Mutating an antibody against a plasmid stabilization protein

The target is a plasmid stabilization protein from Verrucomicrobiae, or possibly one domain of it: MLDFQFHPEADREADHEFDYLRIHGGDIVASRFLDALEHAIHSCRSHPLLYRMFDKNIRRVILHKPFGEYYLPFVVLDKTIYILAVAHAKRKPFYWRDRLGDTKSL

The starting binder is an antibody Fv: VH: QVQLVQSGAEMKKPGSSVKVSCKASGGGFLSHEYDWVRQAPGQGLEWMGGIVPLLREAKYAEKFQGRLTITADRATNTAYMELSSLRFEDTAIYYCARDAGRSGSPSYYDYWGQGTLVTVSS VL: DIVMTQSPLSLPVTPGEPASISCRSNQSLVDSNGKTLLNWYLQRPGQSPQVLIYFASNRYPGVPDRFSGSGSGTDFTLKISRVEAEDVGVYYCMQSLQIPYTFGPGTKVDIK

The site combines a target strand (D3 to F6) with helical surfaces bearing P8, D11, D15, L34, D35, L37, E38, I41 and R45. Antibody residues carry H: for the heavy chain or L: for the light, numbered sequentially along each chain; target residues have no prefix. All structures and binding outcomes here are computational estimates, and none has been measured. Each design is made from the working design, the best so far, and compared with it.

Does H:S103W make this binder stickier to the target?

Result: No, it is predicted to be far less sticky. The serine in CDR-H3 rests against F4, whereas with tryptophan the complex cannot be modelled reliably. The bulky ring probably lacks room beside the strand.

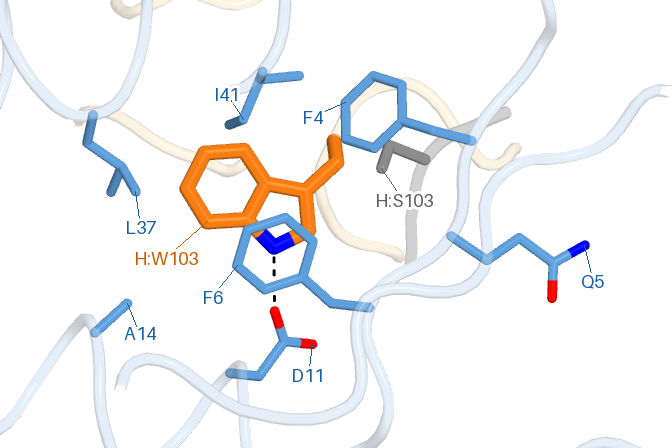
H:S103W near F4, Q5 and F6, with the old side chain gray, the new one orange and target residues blue. Throughout, dashed lines are the polar contacts of just the one model drawn; the text counts only contacts that most of the models share.

What is the verdict on H:G104S: a help, a hindrance, or neither?

Result: A predicted help, and it enters the working design. This CDR-H3 glycine only grazes D3 and F4. Serine hydrogen-bonds to D3, lies against F4 and bonds to its backbone, including a backbone-to-backbone link. Nearby, H:S103 trades packing against F4 for a bond to its backbone, and H:S105 switches from Q5 to D3. The loop seems to fasten along the strand's edge.

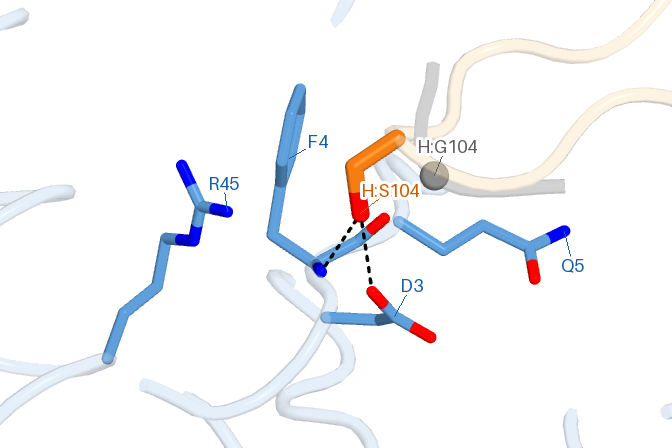
H:G104S with D3, F4 and Q5.

Does H:R102N reduce affinity for the target?

Result: Yes, predicted affinity falls sharply. The CDR-H3 arginine pairs its backbone with F6, touches F6, P8 and D11, and forms a salt bridge with D11. Asparagine holds on to F6 but loses P8 and D11, suggesting that length and positive charge matter.

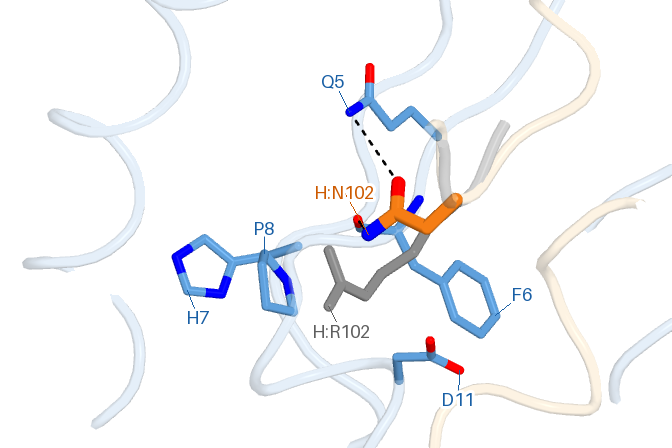
H:R102N with F6, P8 and D11.

True or false: H:R102F would boost affinity.

Result: False; computed affinity goes far down. Phenylalanine merely brushes F4, Q5 and F6. The salt bridge and backbone pairing vanish, as does the bond from H:S103 to F4. An uncharged ring appears to be a poor substitute beside acidic D11.

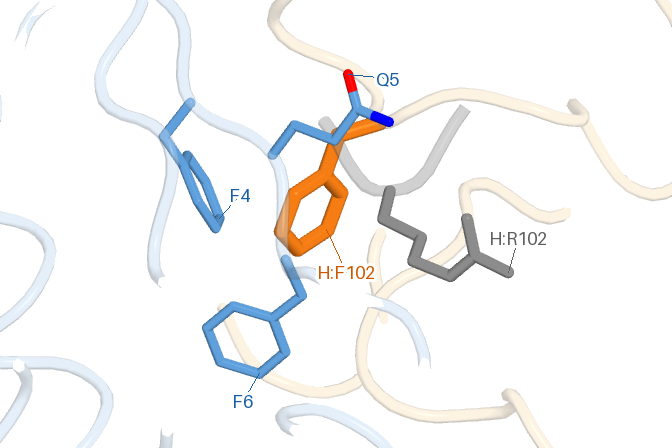
H:R102F with F4, Q5 and F6, the old binder laid onto the new pose.

With H:L55R, would the binder hold the target more firmly?

Result: No, much less firmly in the prediction. This CDR-H2 leucine nestles against F4 and I41, and the arginine design finds no trustworthy placement. A long, charged side chain plausibly fits badly on that hydrophobic patch.

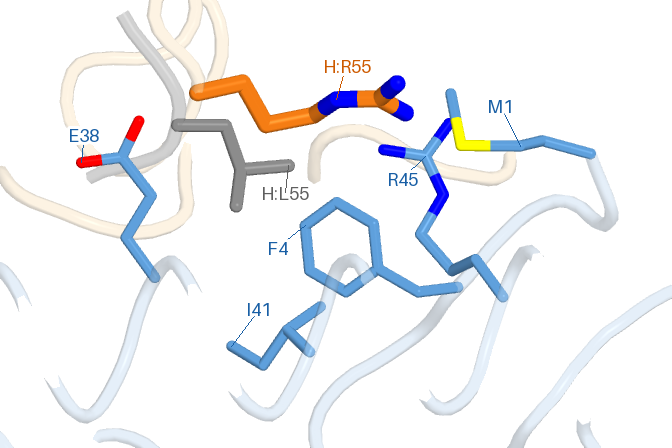
H:L55R near F4, E38 and I41, the variant laid onto the earlier design's pose.

Does H:L30V+H:S31R weaken or strengthen the association?

Result: It greatly weakens the modelled association. In CDR-H1, H:L30 leans on L34, while H:S31 touches F6 and hydrogen-bonds to D11. With both changed, the binding position is uncertain. Valine may be too short or arginine too large, but neither can be blamed individually.

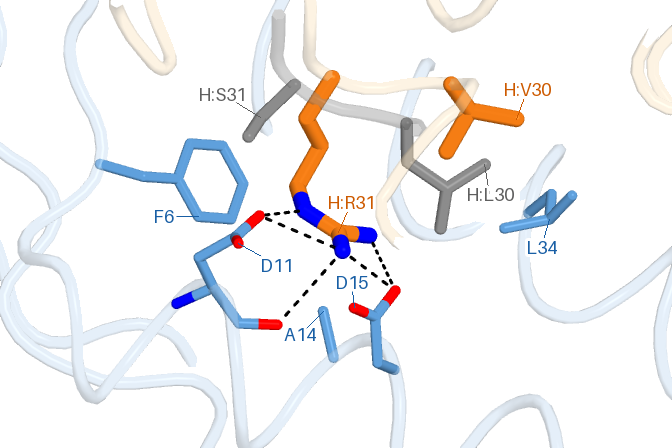
H:L30V+H:S31R near F6, D11 and L34.

Does H:L55Y make the binder stickier?

Result: No, it is expected to be far less sticky. Leucine's contacts with F4 and I41 give way to an unreliable model of the complex. Like arginine, tyrosine is larger than leucine, so space may be the constraint.

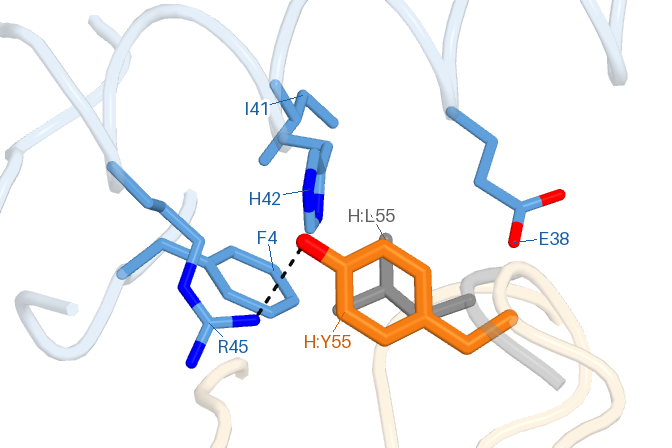
H:L55Y near F4, E38 and I41.

Is H:R102W a help, a hindrance, or neither?

Result: A large predicted hindrance. No dependable binding arrangement emerges to replace arginine's hold on F6, P8 and D11. Every substitute tried here lacks the positive charge, which supports a role for the D11 salt bridge.

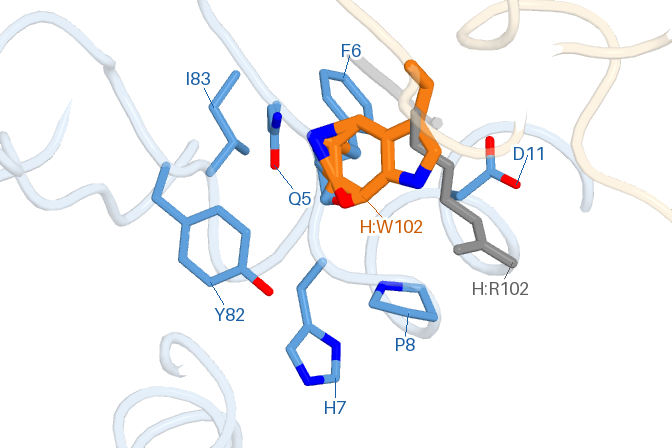
H:R102W near F6, P8 and D11.

Does H:S31T+H:S105T lower affinity?

Result: No, predicted affinity rises, and both mutations are carried forward. H:T31 keeps serine's F6 contact and D11 hydrogen bond while also pressing against D11. In CDR-H3, H:T105 exchanges a hydrogen bond to D3 for packing against it, and elsewhere H:L54 gains L34. Threonine's extra methyl group may make the fit snugger, though the credit cannot be divided between the mutations.

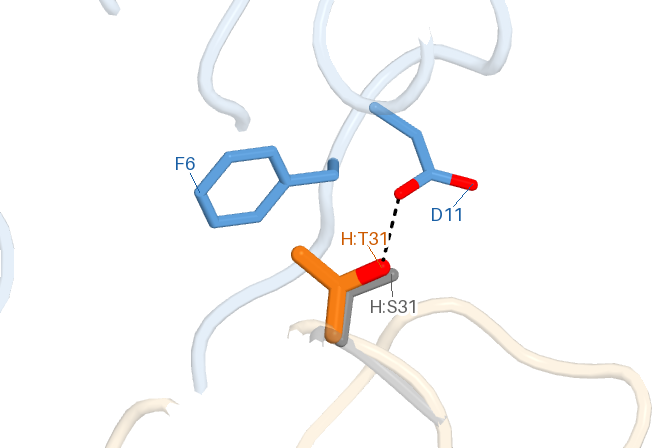
H:S31T with F6 and D11.

True or false: H:G101I would raise affinity.

Result: False; modelled affinity drops steeply. This CDR-H3 glycine has no consistent target contact. Isoleucine reaches Q5, and H:T105 shifts from packing against D3 to hydrogen-bonding with it. Those contacts do not explain the loss; perhaps the loop needs glycine's flexibility.

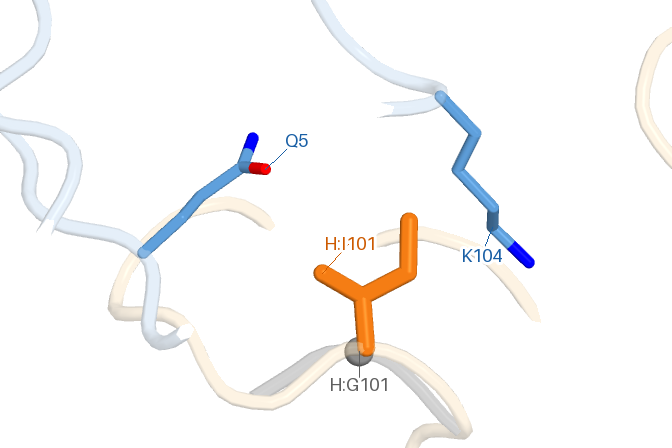
H:G101I with Q5 and K104.

Would the binder grip more firmly with H:E57Y?

Result: No, the predicted grip is far looser. The CDR-H2 glutamate forms a salt bridge with R45, whereas tyrosine finds no lasting partner on the target. Losing that charge pair is a likely cause.

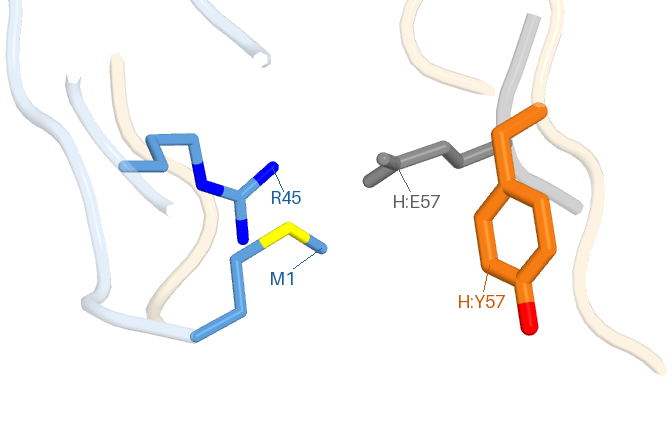
H:E57Y with M1 and R45.

Does H:S103G weaken or strengthen the association?

Result: It strengthens the computed association and joins the working design. Serine bonds to the F4 backbone and lies against Q5, while glycine only skims both, so contacts alone do not explain the gain. Considering the tryptophan outcome too, the loop may prefer minimal bulk here.

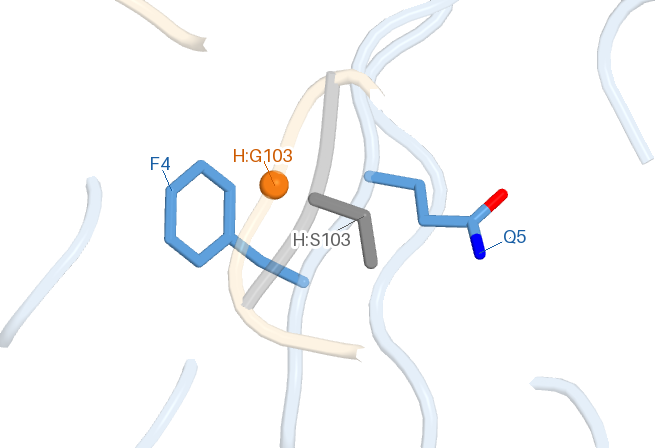
H:S103G with F4 and Q5.

Is the binder stickier with H:R56P?

Result: Yes, it is predicted to be stickier, and the proline stays. The CDR-H2 arginine forms salt bridges with D35 and E38; proline simply sits against E38. H:L54 gains contact with E38, H:L55 loses E38 and I41, and framework H:R74 loses its E38 salt bridge. Proline may stiffen the loop in a useful shape, but the contacts offer no clear explanation.

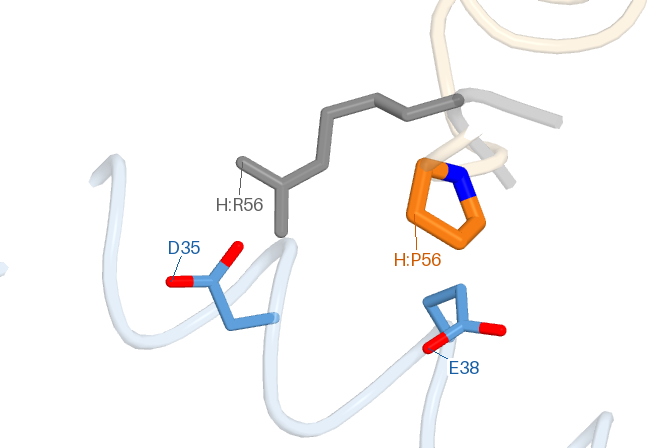
H:R56P with D35 and E38.

Does H:L54V count as a help, a hindrance, or neither?

Result: A predicted hindrance. This CDR-H2 leucine spans F6, L34, L37 and E38. Valine keeps L37 and picks up I41 but loses the rest, probably because it is too short to bridge strand and helix.

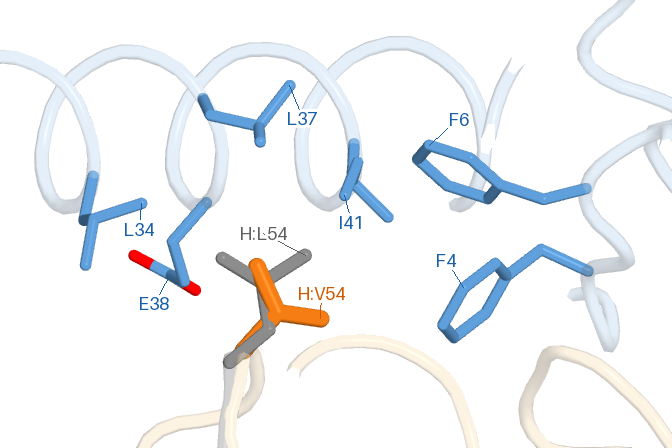
H:L54V with F6, L34, L37, E38 and I41.

Does H:T31D reduce affinity?

Result: Yes, computed affinity decreases greatly. Aspartate still touches F6 and D11, but threonine's hydrogen bond is replaced by a negative charge close to D11. Repulsion between the acids is the likely cost.

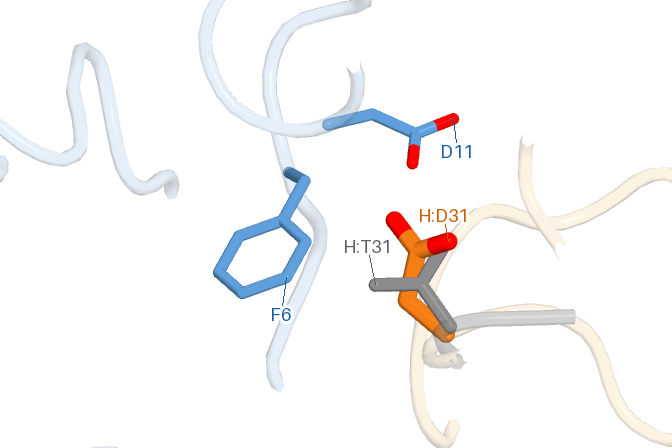
H:T31D with F6 and D11.

True or false: H:S104G would boost affinity.

Result: False; predicted affinity goes down. Returning to glycine gives up the hydrogen bonds to D3 and the F4 backbone, leaving just a glancing touch on F4. Serine's anchoring seems to remain useful after the neighboring mutations.

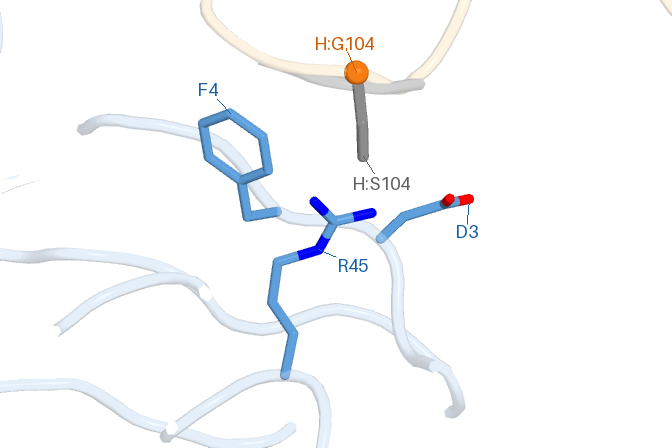
H:S104G with D3 and F4.

Would H:L55F give a firmer hold on the target?

Result: No, the modelled hold is much weaker. Leucine now contacts F4 alone; phenylalanine adds E38 and I41, and H:T105 gains a bond to Q5. However, H:L54 loses F6. The ring may displace its neighbor, consistent with the poor showing of every larger residue tried here.

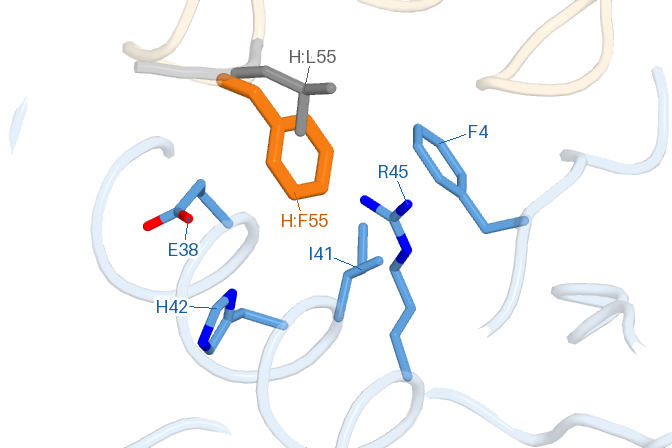
H:L55F with F4, E38 and I41.

The best design overall carries H:S31T+H:R56P+H:S103G+H:G104S+H:S105T. It is predicted to bind far better than the start, with a confidently modelled interface.

Its sequence is: VH: QVQLVQSGAEMKKPGSSVKVSCKASGGGFLTHEYDWVRQAPGQGLEWMGGIVPLLPEAKYAEKFQGRLTITADRATNTAYMELSSLRFEDTAIYYCARDAGRGSTPSYYDYWGQGTLVTVSS VL: DIVMTQSPLSLPVTPGEPASISCRSNQSLVDSNGKTLLNWYLQRPGQSPQVLIYFASNRYPGVPDRFSGSGSGTDFTLKISRVEAEDVGVYYCMQSLQIPYTFGPGTKVDIK

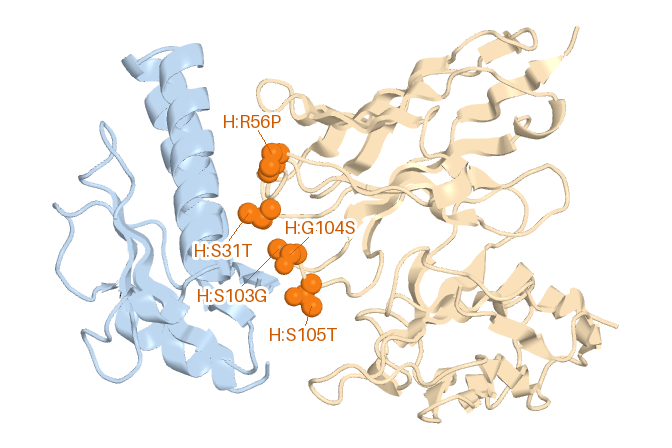
The final complex, with the target pale blue, the binder pale orange and side chains that differ from the start as orange spheres.

What does this target want from a binder? The predictions favor a heavy chain that hydrogen-bonds along the strand and covers the hydrophobic surface beside it. In CDR-H3, that means arginine at H:102 for F6, P8 and D11, serine at H:104 for D3 and F4, and glycine at H:101 and H:103. In CDR-H2, they favor leucine at H:54 across F6, L34 and L37, leucine at H:55 against F4, proline at H:56 and glutamate at H:57, although the latter's R45 salt bridge is not evident in the final model. A small hydroxyl-bearing residue suits H:31 beside D11, with threonine favored jointly with H:T105. The final interface also uses H:G28 at D15, H:L30 at A14 and L34, and H:R74 at L34 and D35, none tested alone.

The predictions disfavor bulk at H:55, H:101 and H:103, shortening H:54, an acid at H:31, and the uncharged replacements tried at H:57 and H:102. Extra contacts alone are a poor guide to predicted binding on this target.